# Shaping a nanobody against a DUF736 protein

The starting design is a 124-residue nanobody that the model cannot place with confidence on its target, a bacterial DUF736 domain-containing protein. All structures and binding effects here are computed, and none is measured.

Target sequence: MQRIGSFSRTEDGIFEGKVATLTVQIDVKFIPNPDVEDADSKLPDLLAFSNGAEIGAGWAKQEGGKPVFYTIRLDDPSWAAPLNAALFQNKFRSTRFDLVWSRVPARYADDA

Starting nanobody: QVQLVESGGGLVQAGGSLRLSCAASRRIFLLSDMAWFRQAPGKEREFVAKISHNGRSTTYGDSVKGRFTISRDKGKNTVYLQMDSLKPEDTAVYYCAAQRVGRDSTAEEDFDYWGQGTQVTVSS

The predicted pose of the binder on its target:
């Protein structure tokens, strides 16, 4: 697993930070989705923006009604494939959140 | 289908006050920086004021600093422009505009959504 970004969370629940890979170096905001009304919604919990472009979304993984982490999908028309990651609170710096990527082989996508 | 609607324009005497309102859809309001522009007859459209999507940052054009105040009401998905100490040179059509988060610009070409405008006329 590889950390590809570091974020801070504002009082309004907005995550602000940078995503950095070999070919992607962008400022990103994860903003609470205003269309989510209840916990049963299938809509993403976070919307991702960079430079005015909506580039992705996040889904909360919850325990006891609070998010434990978010699964993140980022994509852009200029990219060959989506970027899938997870957003975790840093266990040593509680005000920081790490965006972590790992390789997932495509042939395991829907293993029964 | 209408995403931004201005109101509150009218005729006012110099030195007077007027408050403009811009009602936005919930999605635009929460995911955009919101701004006011104005265009006087025969002039280019001019940046007036911007408020960030989280309400923490405001920016004003030099000609209106200290006289105009931009604010927002989250409960009503509305942005306001309070215009005080009005001058005849403030006469213009005022436009509400929205820029998706992260763009961080005051240039009119960087705004994605526009209202139809409201006339403000300041008489001598």
């Amino acid at each position: 697993m590889q950390r590809i970004g570091s974020f801070s969370r504002t009082e309004d629940g907005i995550f602000e930070g940078k995503v950095a890979t070999l070919t992607v170096q962008i400022d990103v905001k994860f903003i609470p989705n205003p269309d989510v009304e209840d916990a049963d919604s299938k809509l993403p919990d976070l919307l991702a923006f960079s430079n005015g472009a909506e580039i992705g979304a996040g889904w909360a993984k919850q325990e006891g009604g609070k998010p434990v982490f978010y699964t993140i999908r980022l994509d852009d028309p200029s990219w060959a494939a989506p970027l899938n990651a997870a957003l975790f609170q840093n266990k040593f710096r509680s005000t920081r959140f790490d965006l972590v990527w790992s390789r997932v082989p495509a042939r395991y996508a829907d293993d029964a | 289908q209408v995403q931004l609607v201005e109101s509150g324009g009218g005729l006012v005497q110099a030195g007077g006050s007027l408050r403009l309102s811009c009602a936005a859809s919930r999605r635009i309001f929460l995911l955009s920086d919101m701004a006011w522009f104005r265009q006087a007859p025969g002039k280019e459209r001019e940046f007036v004021a911007k408020i960030s999507h989280n309400g923490r940052s405001t920016t004003y054009g030099d000609s209106v600093k200290g006289r105009f105040t931009i604010s927002r009401d989250k409960g009503k998905n509305t942005v306001y422009l309070q215009m005080d100490s009005l001058k005849p040179e403030d006469t213009a059509v005022y436009y509400c505009a929205a820029q998706r988060v992260g763009r961080d610009s005051t240039a009119e070409e960087d705004f994605d959504y526009w209202g139809q405008g409201t006339q403000v006329t300041v008489s001598s």

Numbering runs sequentially along each chain. Substitutions always belong to the nanobody, and each variant is compared with the working design, the best so far.

## The CDR1 and CDR2 loops

What does R26A/R27I do, replacing two CDR1 arginines whose contacts are not yet defined?

Result: The variant ranks worse. Its position remains uncertain, so contacts cannot explain why.

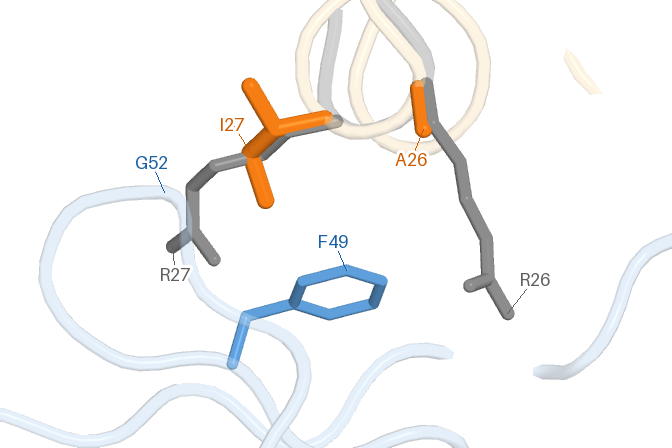
R26A/R27I near target F49 and G52, with the old binder laid onto the new pose; old side chains are gray, new ones orange and target residues blue. Each close-up shows one of several predicted models, with close polar atoms joined by dashes; some don't hold up in repeat predictions, and the text doesn't count them.

How about R26I/L30Y, again at CDR1 positions with no known partners?

Result: Binding is less likely, by the model, and no reliable pose emerges. Both variants so far remove a positive charge at 26, though neither tests that alone.

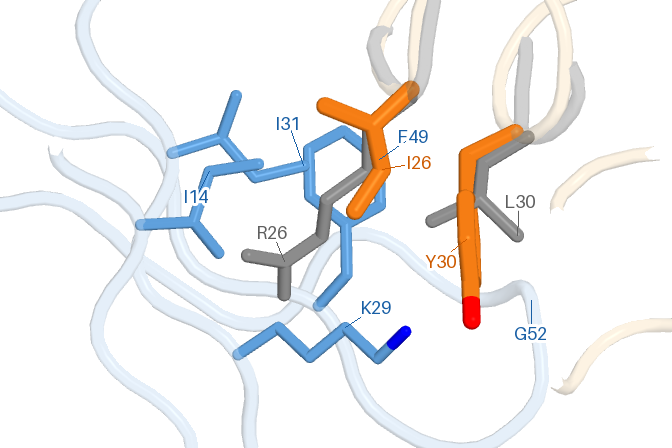
R26I/L30Y near target I14, K29, I31 and F49, with the old binder laid onto the new pose.

What happens in CDR2, also without defined contacts, under H53T/N54Y?

Result: The pair is predicted to boost binding and becomes the working design. A pose now emerges, with Y54 lying against target I14 and E16 and hydrogen-bonding to the latter. T53 has no consistent partner. The tyrosine's broad ring plausibly provides a foothold, but the substitutions are not tested separately.

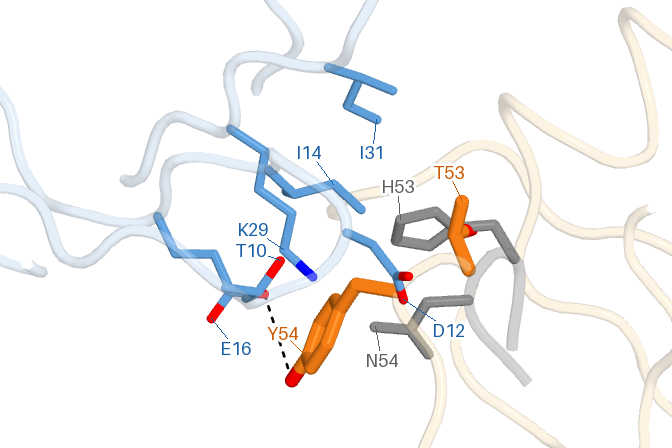
H53T/N54Y with target D12, I14 and E16.

## CDR2 and the middle of CDR3

G55 in CDR2 makes no lasting contact, while R103 in CDR3 hydrogen-bonds to target N51. What follows from G55K/R103S?

Result: The modelled interaction gets much weaker, and the pose becomes uncertain. Serine may be too short to reach the target, or lysine may strain a loop that relies on glycine's flexibility.

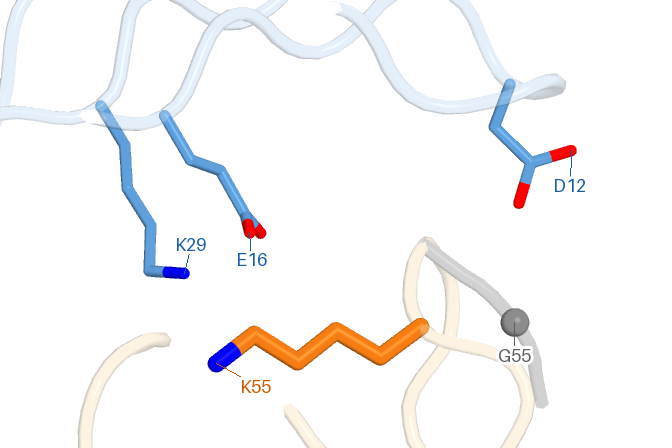
G55K with target D12, E16 and K29.

Y54F/G102R removes the hydroxyl from the ring beside target I14 and E16, and enlarges a CDR3 glycine that grazes target K29, N51 and G52. How does it fare?

Result: It ranks far worse, with no dependable placement. The lost hydrogen bond could matter, as could crowding from the arginine.

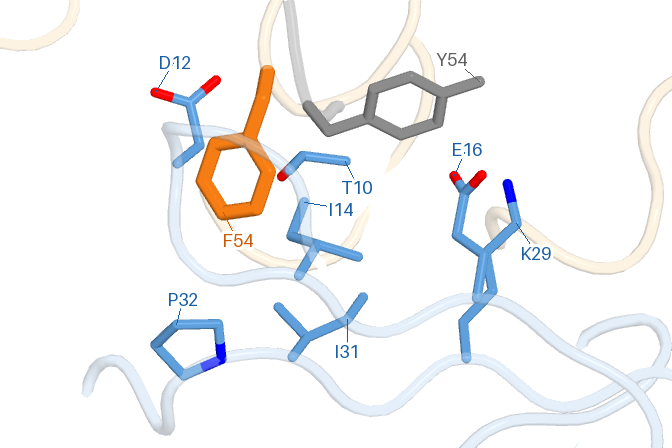
Y54F near target I14 and E16, with the variant laid onto the earlier pose.

Does G55N alone matter, given that this glycine has no regular target partner?

Result: It sharply diminishes predicted binding and unsettles the pose. Contacts do not explain this. Glycine permits unusual backbone angles, so a role in shaping CDR2 would fit both this variant and the lysine one.

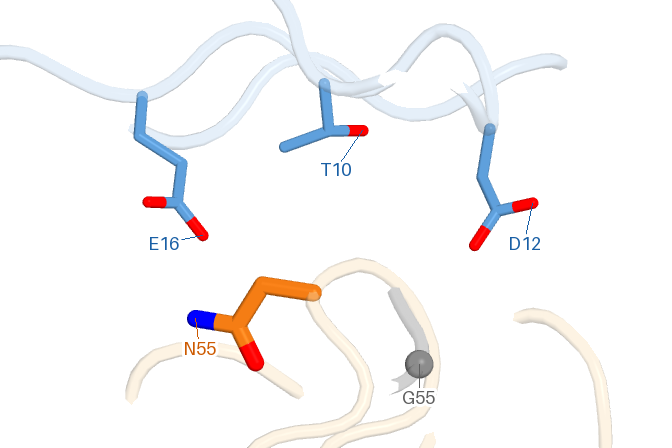
G55N near target T10, D12 and E16, with the variant laid onto the earlier pose.

## Around target P34 and F49

R26 forms a salt bridge with target E37. What does the neutral R26Q do?

Result: The modelled interaction weakens, and the placement is no longer trustworthy. Glutamine can hydrogen-bond but cannot form a salt bridge, which suggests that charge matters here.

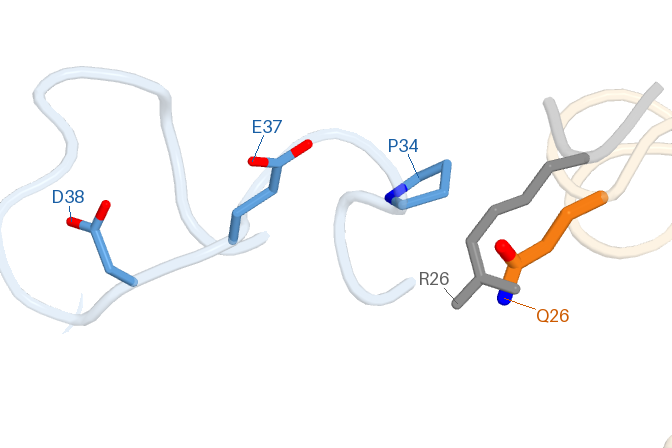
R26Q with target P34, E37 and D38.

L31 in CDR1 rests on target I31, P34 and F49. V101 in CDR3 rests on target K29, I31 and F49, with a backbone-to-backbone hydrogen bond to target G52. What comes of L31Q/V101I?

Result: The variant is far less likely to bind, by the model, and has no settled pose. A polar amide may suit this hydrophobic patch poorly, and isoleucine may overfill the valine's space.

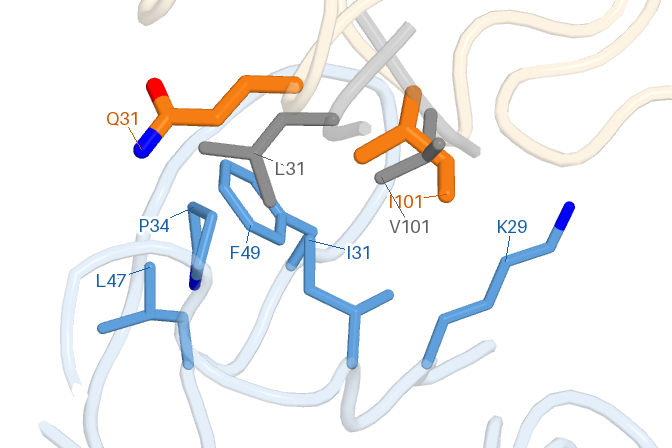
L31Q/V101I with target K29, I31, P34, L47 and F49.

What about L31I alone, which keeps a hydrophobic side chain against target I31, P34 and F49?

Result: It ranks much worse and cannot be placed reliably. Isoleucine is the same size as leucine but branches closer to the backbone, so shape seems to matter as well as hydrophobicity.

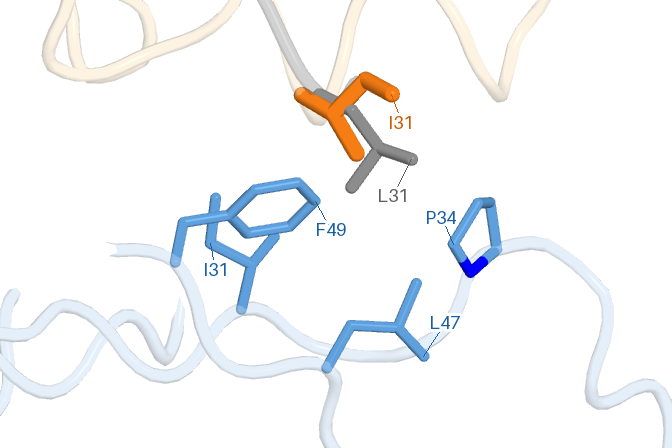
L31I with target I31, P34, L47 and F49.

R26G/G102S removes the side chain paired with target E37 and adds a small one beside target K29, N51 and G52. Which way does it go?

Result: Predicted binding drops steeply, and the pose is lost. Removing the charge at 26 probably contributes, and position 102 may have little room.

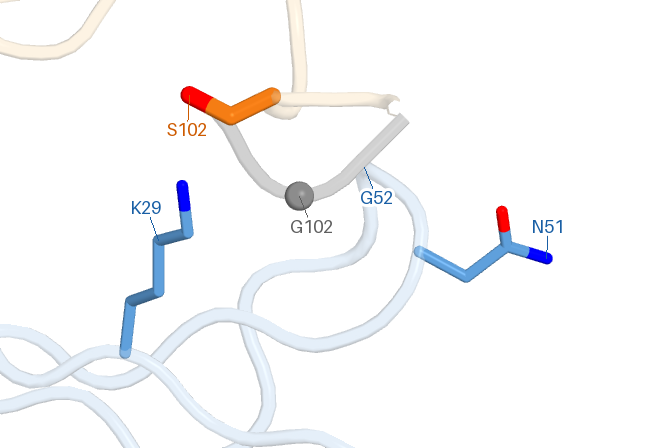
G102S near target K29, N51 and G52, with the variant laid onto the earlier pose.

L30 leans on target P34, and Y54 on target I14 and E16. What is the effect of L30I/Y54F?

Result: The ranking is about level, and the working design stays. I30 still meets target P34, while F54 sits on target D12 and I14. The hydrogen bonds to target E16 and, from R103, to target N51 disappear. The hydroxyl thus looks dispensable, casting suspicion on G102R in the earlier pairing.

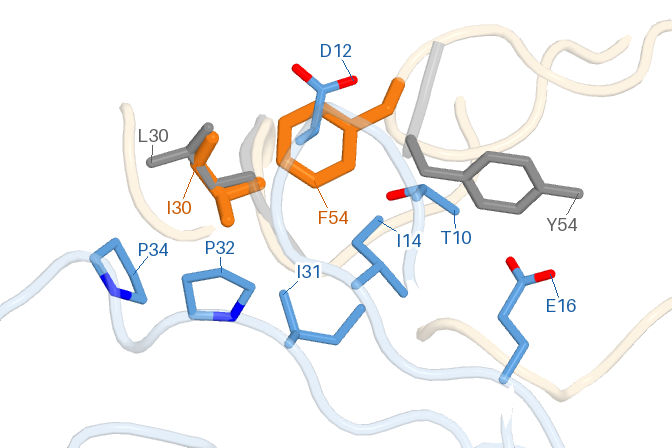
L30I/Y54F with target D12, I14, E16 and P34.

## CDR3 along the target's strands

R100 lies against target G52 and hydrogen-bonds to its backbone. What does R100F change?

Result: The modelled interaction gets stronger, and F100 joins the working design. Its ring covers target F49 and G52. Polar contacts go: its own hydrogen bond, the salt bridges from R26 to target E37 and from K74 to target D12, and the R103 hydrogen bond to target N51. Aromatic packing apparently outweighs them.

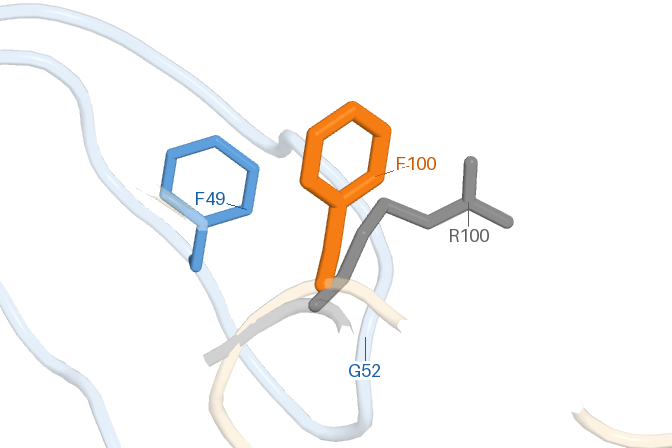
R100F with target F49 and G52.

L31 now touches target I31, P34, L47 and F49, and F100 covers target F49 and G52. How does L31S/F100V compare?

Result: Binding is far less likely, by the model, with no clear pose. Both side chains shrink, probably leaving the hydrophobic patch poorly covered.

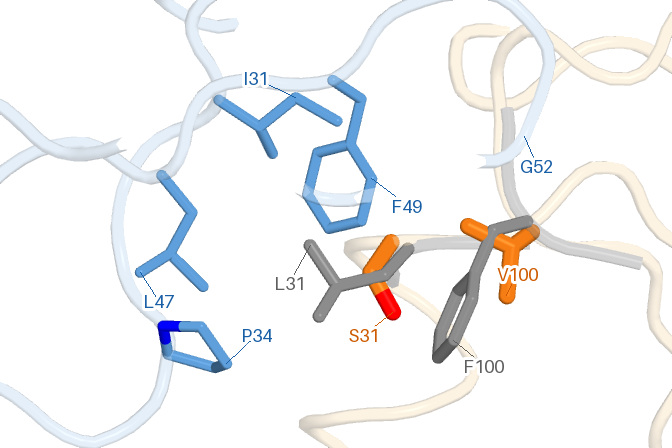
L31S/F100V with target I31, P34, L47, F49 and G52.

And L31A/F100R, which trims that leucine and returns arginine beside target G52?

Result: This pair ranks far worse and leaves the placement in doubt. Arginine at 100 supported a pose earlier, so losing leucine is the likelier cause of the uncertainty, although both substitutions may cost something.

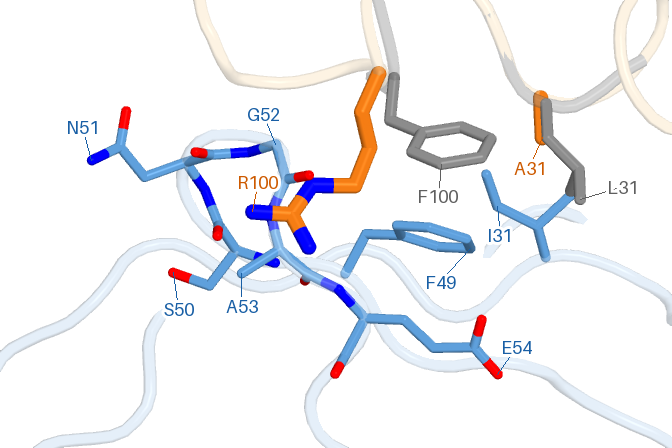
L31A/F100R near target I31, F49 and G52, with the variant laid onto the earlier pose.

V101 contacts target K29, I31 and F49 and pairs its backbone with target G52. What does one more carbon do in V101L?

Result: It is predicted to diminish binding greatly, and the pose becomes unreliable. A snug space that fits valine would account for both the leucine and isoleucine variants.

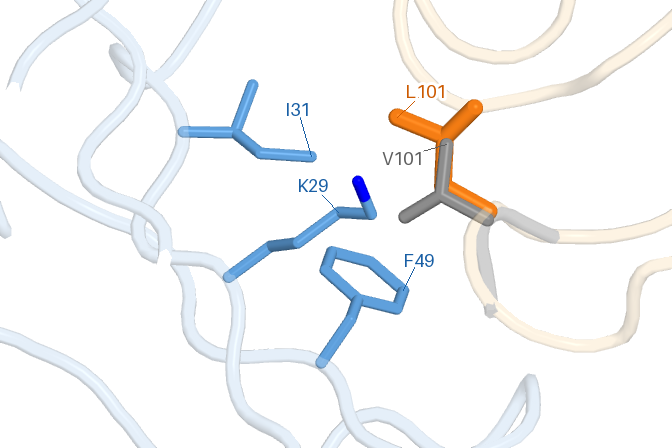
V101L with target K29, I31 and F49.

## CDR1 at the target's P34 loop

R26 now only brushes target P34, while L30 rests on it. What happens with R26K/L30W?

Result: The modelled interaction gets much stronger, and both substitutions enter the working design. K26 lies against target P34, hydrogen-bonds to its backbone and forms a salt bridge with target E37. W30 also covers that proline, while V101 loses touch with target K29. Aromatic rings often pack well on proline, and lysine keeps the positive charge, so either could explain the gain.

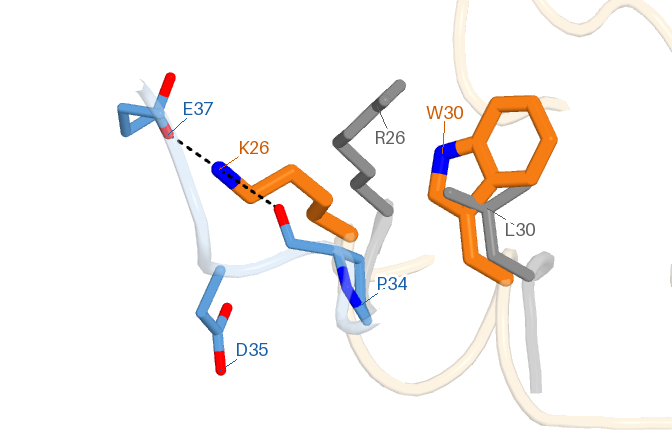
R26K/L30W with target P34, D35 and E37.

What does L31I/G102S do, altering the leucine on target I31, P34, L47 and F49 and the glycine skimming target N51 and G52?

Result: It ranks far worse, without a credible pose. L31I alone had a similar effect earlier, so the serine's share is unknown.

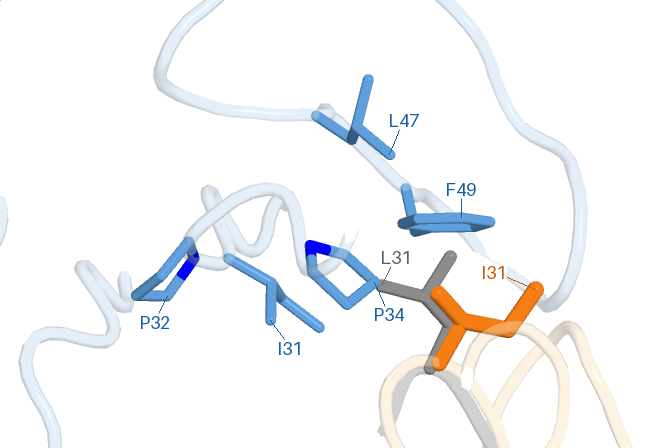
L31I near target I31, P34, L47 and F49, with the variant laid onto the earlier pose.

## What the target wants

The best design carries R26K/L30W/H53T/N54Y/R100F. It ranks far better than the start and has a confidently predicted interface.

Its sequence: QVQLVESGGGLVQAGGSLRLSCAASKRIFWLSDMAWFRQAPGKEREFVAKISTYGRSTTYGDSVKGRFTISRDKGKNTVYLQMDSLKPEDTAVYYCAAQFVGRDSTAEEDFDYWGQGTQVTVSS

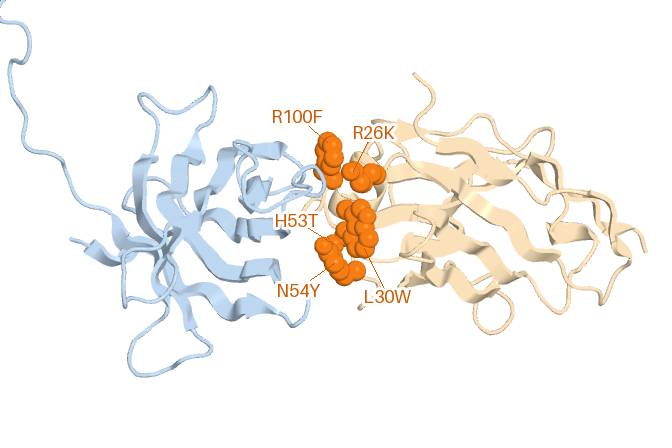
The whole final complex, with the target pale blue, the nanobody pale orange and side chains that differ from the start as orange spheres.

The predictions favor close hydrophobic packing on the target's strand residues I31, L47 and F49 and the nearby P34. The nanobody supplies it with leucine at 31, phenylalanine at 100 and valine at 101, whose backbone also bonds to target G52. W30 covers target P34, and an aromatic ring at 54 meets target D12 and I14.

Around this core, the modelled design sets positive charges against acidic residues: K26 with target E37, R27 with target D35 and E54, and R56 with target D12. R103 lies on target N51 and G52 and hydrogen-bonds to the asparagine's backbone, though neither it nor R27 is tested alone.

The predictions argue against neutralizing position 26, shrinking or reshaping L31, enlarging V101 or replacing G55. They also favor keeping G102, with less certainty, since it is only ever changed alongside another residue.